# Variants of a helical minibinder against a bacterial cupin

The starting design was a 78-residue minibinder that laid two helices and their connecting loop against a cupin from the Terrabacteria group. Every structure and binding outcome described here was predicted by computation, and none was measured.

Target sequence: MPIYDQESLEPKEIHPGVKVRIMHGENIMMMLVDISPGATVPTHTHENEQAGRVLSGSFKLVIDGKEHDLKEGDHYMIPSNVPHSAHGTSSNSLALDIFSPPREDYKKL

Starting design: MTEKEKELIRLYDLYMLAKEDKKLSKENFKEALLDIIENPSNITKKEVNQVFENFEKHLAYFEEEMEKTMKDIKKLVQ

Here is the predicted structure of the unmutated complex.
Amino acid sequence: MPIYDQESLEPKEIHPGVKVRIMHGENIMMMLVDISPGATVPTHTHENEQAGRVLSGSFKLVIDGKEHDLKEGDHYMIPSNVPHSAHGTSSNSLALDIFSPPREDYKKL
Amino acid sequence: MTEKEKELIRLYDLYMLAKEDKKLSKENFKEALLDIIENPSNITKKEVNQVFENFEKHLAYFEEEMEKTMKDIKKLVQ
């Protein structure tokens, strides 16, 4: 399906207070990430290159041990196999993440 | 390196990762509480509750990971 709307995407909770909506083709995955207040995406690695943009709100992104306070409109790039985590603030935030190749673990959500 | 040594390094790395995530989670919780106090009109009661609930769940998760990993380390070296 080439077009996705809000009604076609059911959010899936992957960590307490962290919900994702997945869209993917053969070589690219897009993921909307809702981070509720105080929620954390624990530190992890993956071979997939990751890009992203903060669509609303703010959160802290830790890349290779370095903390970055991100706000609406900020973009980021996470190279393959670089450890990273994300930490919500006192309010909701939303990000668009892009992976290449697609995250195989997230295709099954 | 032996398979036992490889497993010890893997377990050590997992333990230290959970420990660092626990530390970051505590720092993030403090920052969220300060923001609530400094900007109370910008934060809903639901959001305040979510900050506490999510912190408690994440703290428990990291503590449990550290405990399970340490137990596995002890088994490996005995």
């Amino acid at each position: 399906m080439p077009i996705y709307d809000q009604e076609s995407l059911e959010p899936k909770e992957i960590h307490p207070g962290v919900k994702v909506r997945i869209m993917h083709g053969e070589n690219i995955m897009m993921m909307l990430v809702d981070i509720s207040p105080g929620a954390t995406v624990p530190t992890h690695t993956h071979e997939n290159e990751q890009a992203g943009r903060v669509l609303s709100g703010s959160f802290k992104l830790v890349i290779d041990g370095k903390e970055h306070d991100l706000k609406e409109g900020d973009h980021y790039m996470i190279p393959s196999n670089v450890p990273h985590s994300a930490h919500g603030t006192s309010s909701n935030s939303l990000a668009l993440d892009i992976f290449s190749p697609p995250r195989e673990d997230y295709k099954k959500l | 390196m032996t398979e036992k040594e490889k497993e010890l390094i893997r377990l050590y790395d997992l333990y230290m990762l959970a420990k660092e995530d626990k530390k970051l989670s505590k720092e993030n919780f403090k920052e969220a509480l300060l923001d609530i106090i400094e900007n109370p009109s910008n934060i809903t009661k639901k959001e305040v509750n979510q900050v506490f609930e999510n912190f408690e769940k994440h703290l428990a998760y990291f503590e449990e990971e550290m405990e399970k990993t340490m137990k596995d380390i002890k088994k490996l070296v005995q």

Helix 1 of the binder ran from the target loop bearing P42 and T43, across the strands carrying H87, K60 and E67, to S90 in another loop. The binder's connecting loop also met S90. Helix 2 followed the target segment from S36 to P42 and reached the neighboring P16 and N92. Each variant was made from the running best, initially the starting design, and compared with it. All swaps were in the binder.

## 1. Q50→E + H58→S

In helix 2, Q50 rested on target P37, while H58 lay against target P16, A39 and T40 and hydrogen-bonded to the backbones of P16 and T40. For this variant, predicted affinity was similar to that of the running best, and neither swap was kept. E50 still met P37, but S58 only grazed the target, and binder N54 lost its bond to target S36. The contacts do not explain why these losses were tolerated.

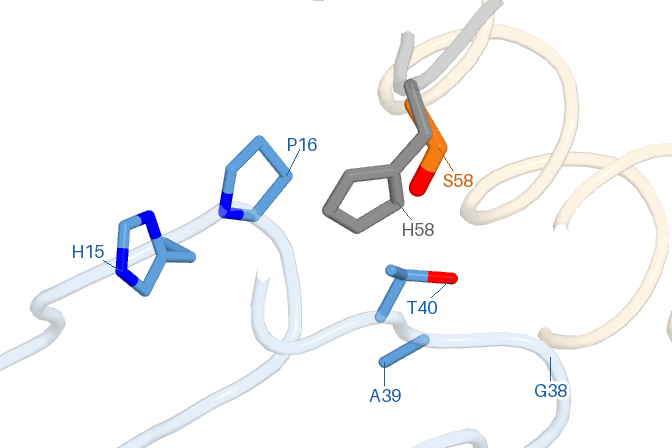
H58→S near target H15, P16, G38, A39 and T40, with the old side chain gray, the new one orange and target residues blue. Each close-up shows one of several predicted models, with close polar atoms joined by dashes; the discussion ignores those that don't recur across predictions.

## 2. E47→F

E47, in helix 2, touched target P37 and S91 and hydrogen-bonded to N92. According to the prediction, the variant bound worse than the running best. It could not be placed reliably on the target, so its contacts are unknown. A bulky, uncharged ring may suit this largely polar patch poorly.

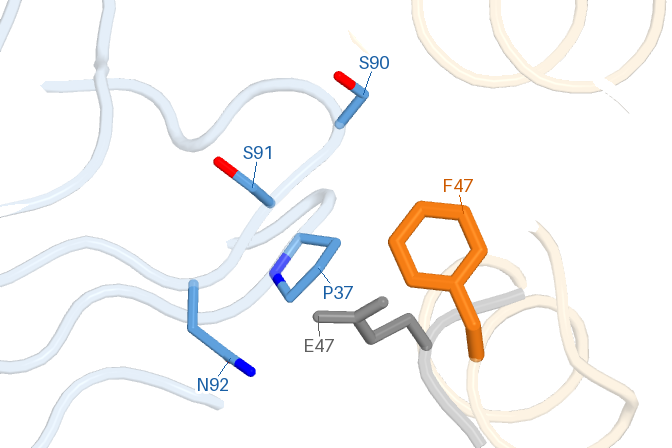
E47→F beside target P37, S90, S91 and N92.

## 3. L24→H + Q50→L

L24 in helix 1 leaned on target H87, and Q50 on target P37. With these swaps, predicted affinity was neither gained nor lost, and the starting design stayed in place. H24 kept H87, reached target V62 and hydrogen-bonded to target E67, while L50 remained on P37. Binder E47 lost its bond to target N92. These changes may have offset one another, or each may have mattered little.

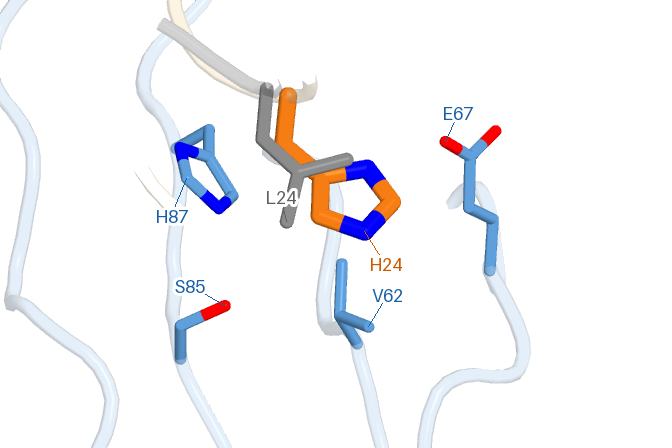
L24→H among target V62, E67, S85 and H87.

## 4. L17→W

L17, in helix 1, contacted only target T43. The variant's predicted affinity was far higher, and it became the running best. W17 spanned target T43, T45 and P83, suggesting that the broad indole covered loop surface beyond the reach of leucine. Elsewhere, binder Y61 settled on target P42. Binder N28 traded its packing against target H87 and its bond to the G88 backbone for hydrogen bonds to K60 and H87.

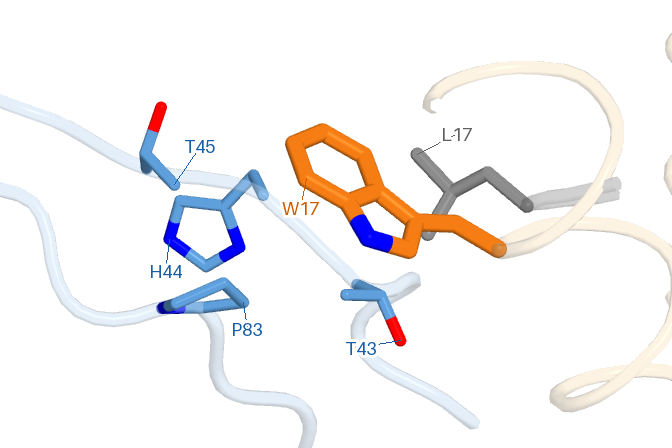
L17→W with target T43, H44, T45 and P83.

## 5. D21→F

D21, one helical turn from W17, sat against target P42 and T43 and hydrogen-bonded to both the backbone and the side chain of T43. The variant was predicted to bind far worse than the running best. No dependable binding arrangement emerged. Phenylalanine cannot replace the carboxylate's hydrogen bonds, which probably anchored helix 1 to this loop.

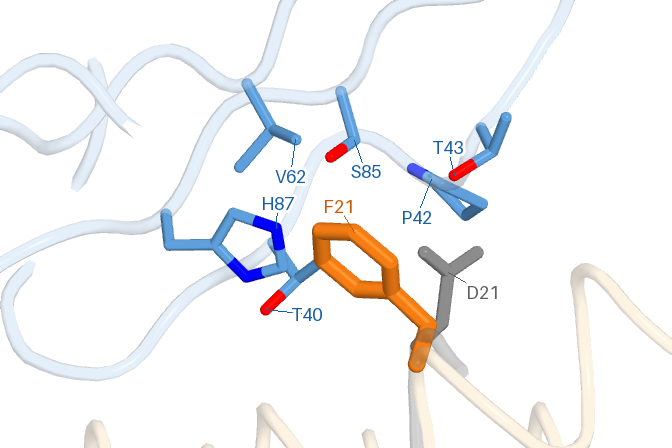
D21→F laid onto the earlier design's pose, with target T40, P42, T43, V62, S85 and H87.

## 6. D21→A

The same aspartate, bonded to target T43, was shortened to alanine. As a result, much of the predicted affinity was lost. A21 only brushed target P42, and binder W17 shifted from its T43, T45 and P83 patch to touch P42 and bond to the T43 backbone. Because a small residue fared badly too, the missing carboxylate is a likelier cause than crowding.

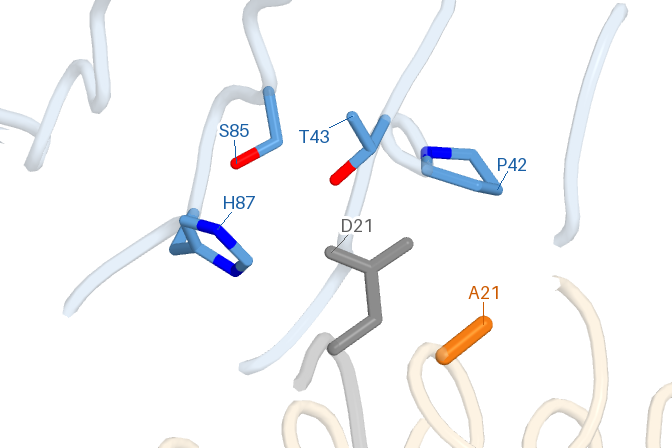
D21→A near target P42, T43, S85 and H87.

## 7. E27→R + I43→H

E27 in helix 1 lay near the like-charged target E67, and I43 in the binder's loop rested on target S90. Computed affinity was higher than for the running best, and both swaps were carried forward alongside W17.

R27 formed a salt bridge with E67, and H43 added a hydrogen bond to the S90 backbone. However, R27 also sat near the positive target K60, which lost its links to binder N28 and E31, and binder D21 eased off target P42. Turning repulsion into attraction and adding a backbone bond could both have helped, but their effects were not separated.

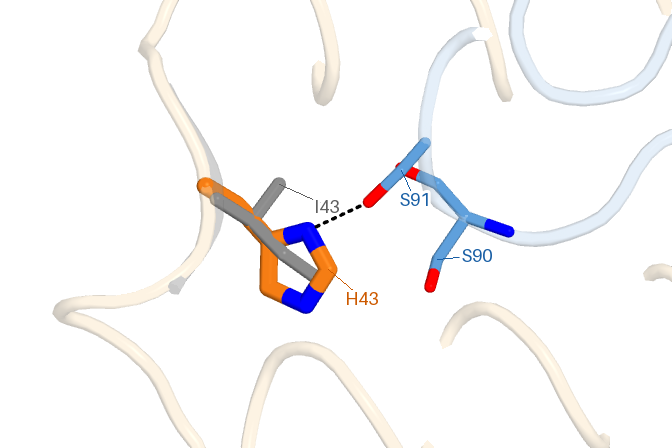
I43→H beside target S90 and S91.

## 8. D21→Q + H58→K

Binder D21 held target T43, while binder H58 bonded to the backbones of target P16 and T40. According to the prediction, this variant bound far worse than the running best. Its position on the target was uncertain. Glutamine is longer than aspartate and uncharged, and the earlier swaps at position 21 suggest that losing aspartate was enough, although K58 may have contributed.

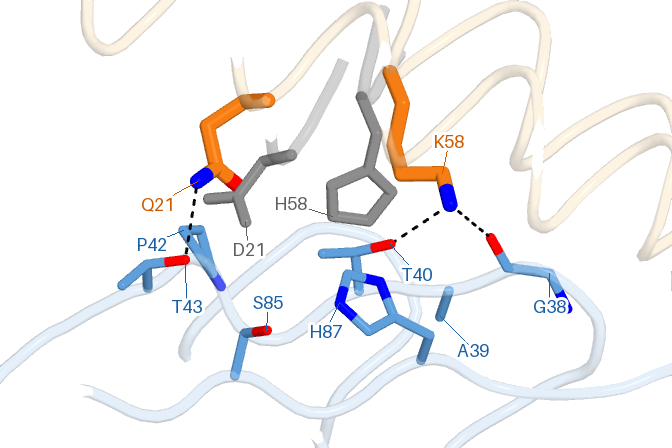
H58→K and D21→Q with target G38, A39, T40, P42, T43, S85 and H87.

## 9. D21→P + N54→G

D21, the partner of target T43, was replaced along with N54 in helix 2, which bonded to target S36 and the P37 backbone and covered G38 and A39. The swaps brought a large loss of predicted affinity. No trustworthy complex was obtained. Both removed hydrogen-bonding side chains, and proline and glycine tend to destabilize helices, so the fold may have suffered as well.

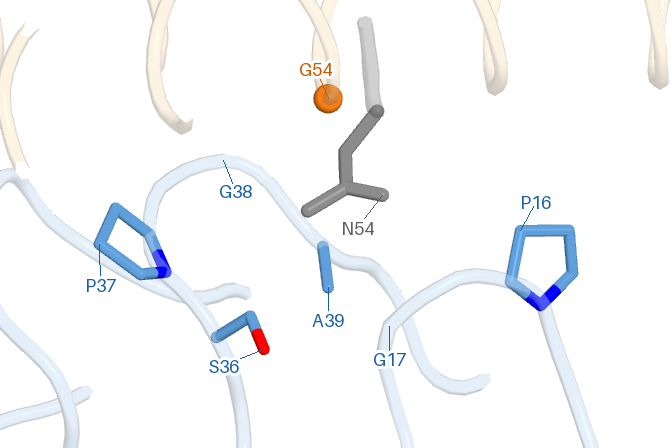
N54→G near target P16, G17, S36, P37, G38 and A39.

## 10. A32→S

A32, in helix 1, lay against target S90. Predicted affinity was similar to that of the running best, so alanine stayed. S32 kept the contact, although binder D35 no longer pressed against S90. The added hydroxyl found no hydrogen-bond partner on the target, which may explain its lack of effect.

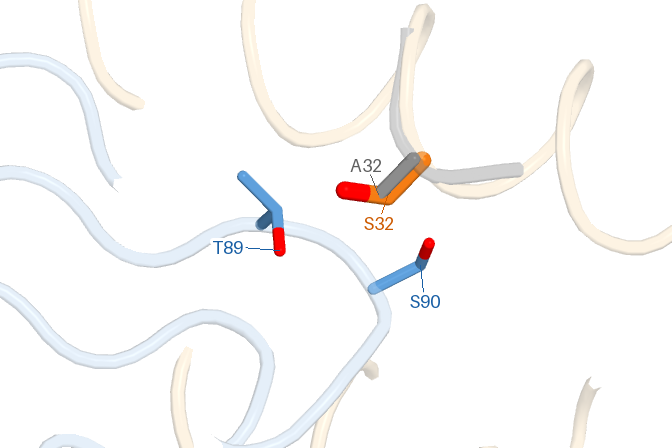
A32→S beside target T89 and S90.

## 11. W17→S + V51→M

Binder W17 covered target T43, T45 and P83, and V51 in helix 2 touched target P37. The variant was predicted to bind worse than the running best. S17 reached only T43. M51 kept P37 and added target S90, while binder Q50 lost P37. Given the earlier gain from tryptophan alone, removing the indole was the likelier cause, though M51 was not examined separately.

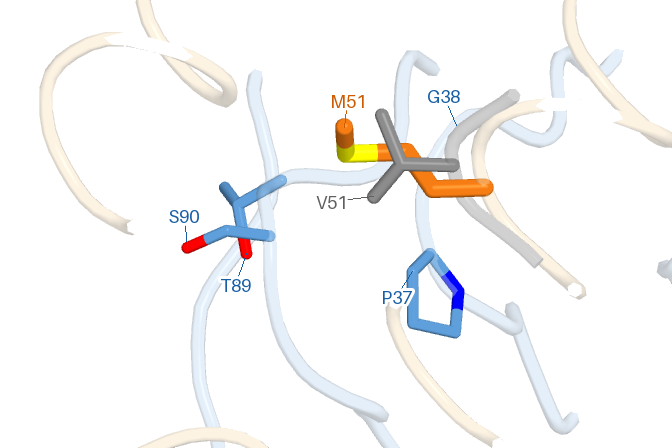
V51→M among target P37, G38, T89 and S90.

## 12. E47→F

This swap recurred in the updated running best, where E47 touched target P37 and bonded to N92. As a result, predicted affinity was again lost. This time the ring could be placed, against target P37 and S90, and binder A32 and D35 both lost hold of S90. The phenylalanine seems to have gained its place at the expense of its neighbors.

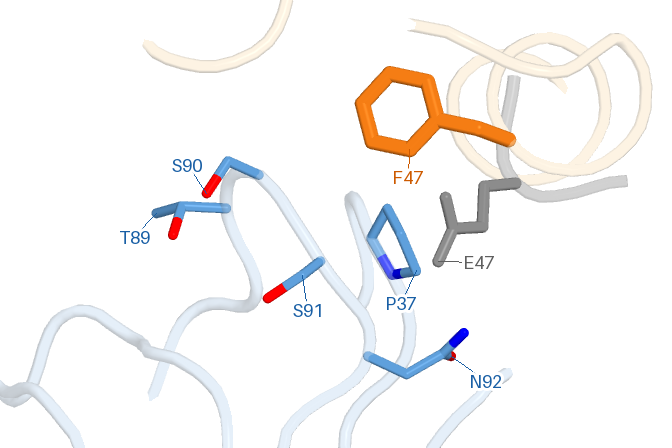
E47→F with target P37, T89, S90, S91 and N92.

## 13. S25→L + F62→Y

S25 in helix 1 had no consistent contact with the target, and F62 in helix 2 rested on target T40 and P42. Modelled affinity was higher than for the running best, and both swaps were kept.

Y62 stayed on P42 and hydrogen-bonded to T40, binder H58 gained a further bond to T40, and L25 skimmed target G38 and T40. Tyrosine plausibly suits this site by offering a ring to the proline and a hydroxyl to the threonine. Leucine, which favors helices more than serine does, may share the credit.

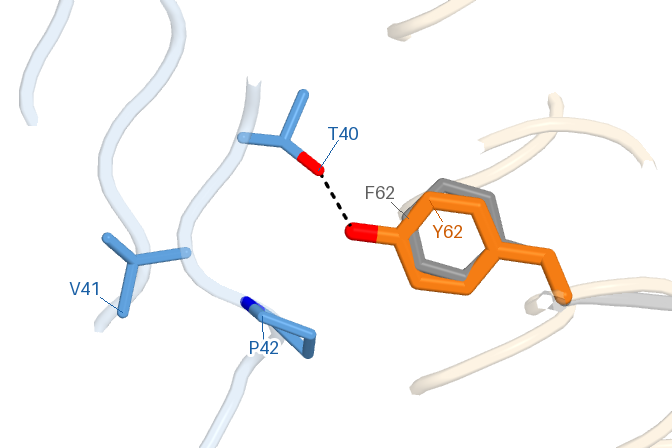
F62→Y beside target T40, V41 and P42.

## 14. R27→K

Binder R27 paired with target E67 while lying near target K60. According to the prediction, the variant bound about as well as the running best, and arginine was retained. K27 preserved the salt bridge, and binder N28 and E31 regained their links to K60 without evident benefit. Either positive side chain appeared to serve.

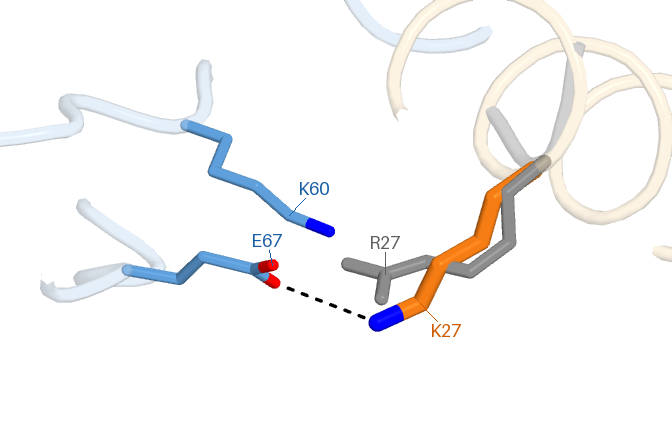
R27→K with target K60 and E67.

## 15. D21→H + H58→T

Binder D21 bonded to target T43, and binder H58 engaged target P16, A39 and T40. Replacing both cost much of the predicted affinity. H21 reproduced the bonds to T43 and touched target P42, but binder W17 slipped from its patch as it had with D21→A. T58 made only glancing contact with P16 and T40. Hydrogen bonds alone may not substitute for aspartate's size and charge, although the swap at position 58 clouds that inference.

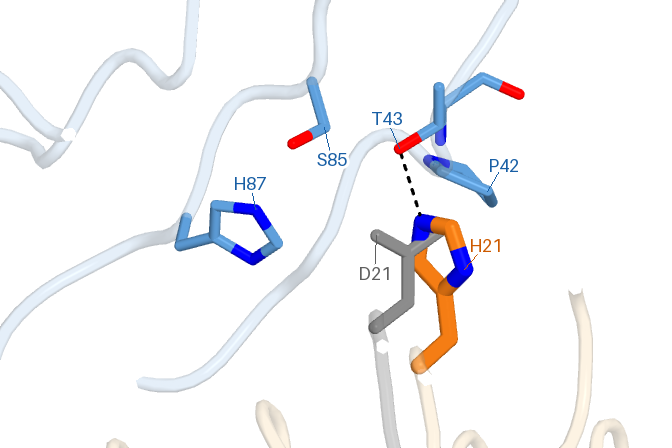
D21→H near target P42, T43, S85 and H87.

## 16. D21→T + L25→Y

In helix 1, D21 gripped the backbone and side chain of target T43, while L25 lightly touched target G38 and T40. Predicted affinity was far lower than for the running best. T21 kept only the side-chain bond to T43. Y25 lay against G38 and T40 and bonded to the G38 backbone. Any benefit from these contacts was probably outweighed by the loss of aspartate.

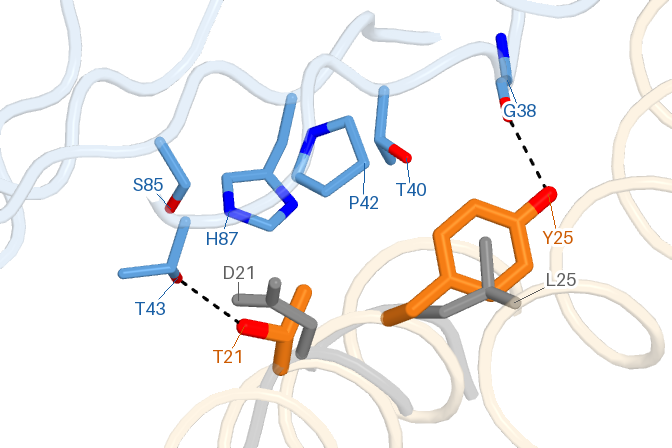
D21→T and L25→Y with target G38, T40, P42, T43, S85 and H87.

## 17. D21→S + N28→W

D21, bonded to target T43, was swapped together with N28, which only grazed target K60 and H87 from helix 1. The variant was predicted to bind far worse than the running best. W28 covered target K60, V62 and H87, and binder E31 regained its salt bridge to K60 as L24 lost contact there. However, S21 scarcely reached T43, and W17 left target T45 and P83. Extra packing on the strands apparently could not make up for a loosened hold on the loop.

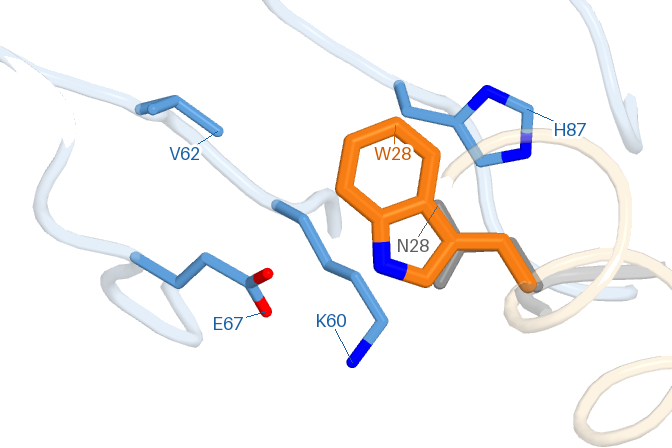
N28→W among target K60, V62, E67 and H87.

## 18. E47→D

Binder E47 contacted target P37 and S91 and bonded to N92. With this swap, computed affinity was neither gained nor lost, and glutamate stayed. The shorter D47 kept only P37, and binder H43 moved its bond from the backbone of target S90 to the side chain. The N92 bond thus looked dispensable, suggesting that phenylalanine's penalty came from its bulk or lack of charge.

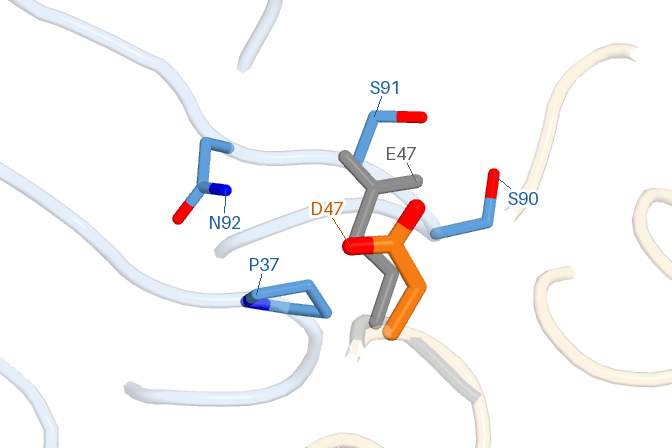
E47→D beside target P37, S90, S91 and N92.

## 19. D35→A

D35, late in helix 1, hydrogen-bonded to target S90. Predicted affinity was similar to that of the running best, and the swap was not kept. A35 hardly reached S90, while binder H43 again switched its bond from the S90 backbone to the side chain, perhaps standing in for the aspartate.

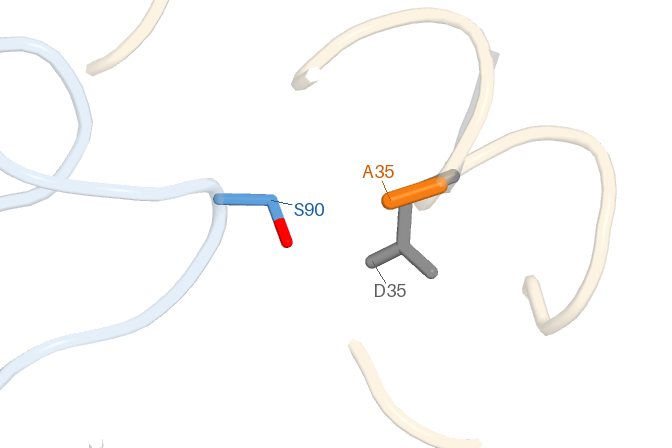
D35→A next to target S90.

## The best design and what the target favors

The best design overall was variant 13, which carried L17→W + S25→L + E27→R + I43→H + F62→Y. It was predicted to bind far better than the starting design, and its interface was modelled with confidence.

Final design: MTEKEKELIRLYDLYMWAKEDKKLLKRNFKEALLDIIENPSNHTKKEVNQVFENFEKHLAYYEEEMEKTMKDIKKLVQ

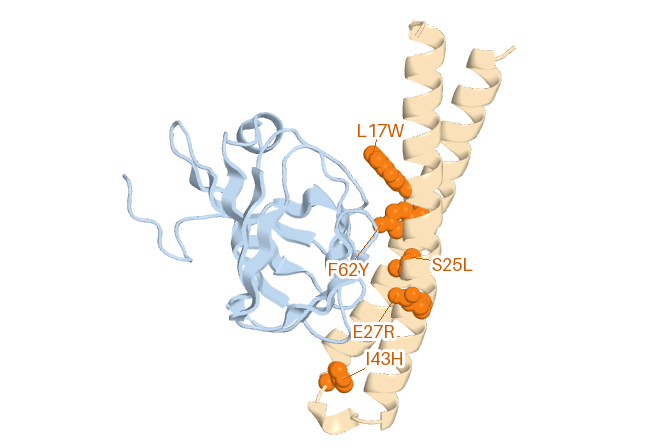
The final complex, with the target pale blue, the binder pale orange and side chains that differ from the start shown as orange spheres.

Above all, the predictions favor a firm hold on the target loop around T43. This calls for aspartate at binder position 21, bonding to the threonine's backbone and side chain, and tryptophan at 17, spreading across T43, T45 and P83. Every variant lacking D21 was predicted to bind far worse, although only the phenylalanine and alanine swaps were made alone.

The predictions also favor a positive residue at binder position 27, facing target E67, together with histidine at 43 against target S90. Likewise, they favor leucine at 25 together with tyrosine at 62, which meets target T40 and P42. Each of these gains belongs to the pair. Binder N54 and H58 line the target's loops with hydrogen bonds, but neither was shown to be essential, and one variant lost H58 without a predicted penalty. Positions 24, 32, 35 and 50 tolerated the swaps tried, and 47 accepted either acidic residue.

The predictions argue against replacing D21, placing phenylalanine at 47 and, probably, shrinking W17. New aromatic contacts at 25 or 28 did not rescue predicted binding once the aspartate at 21 was gone.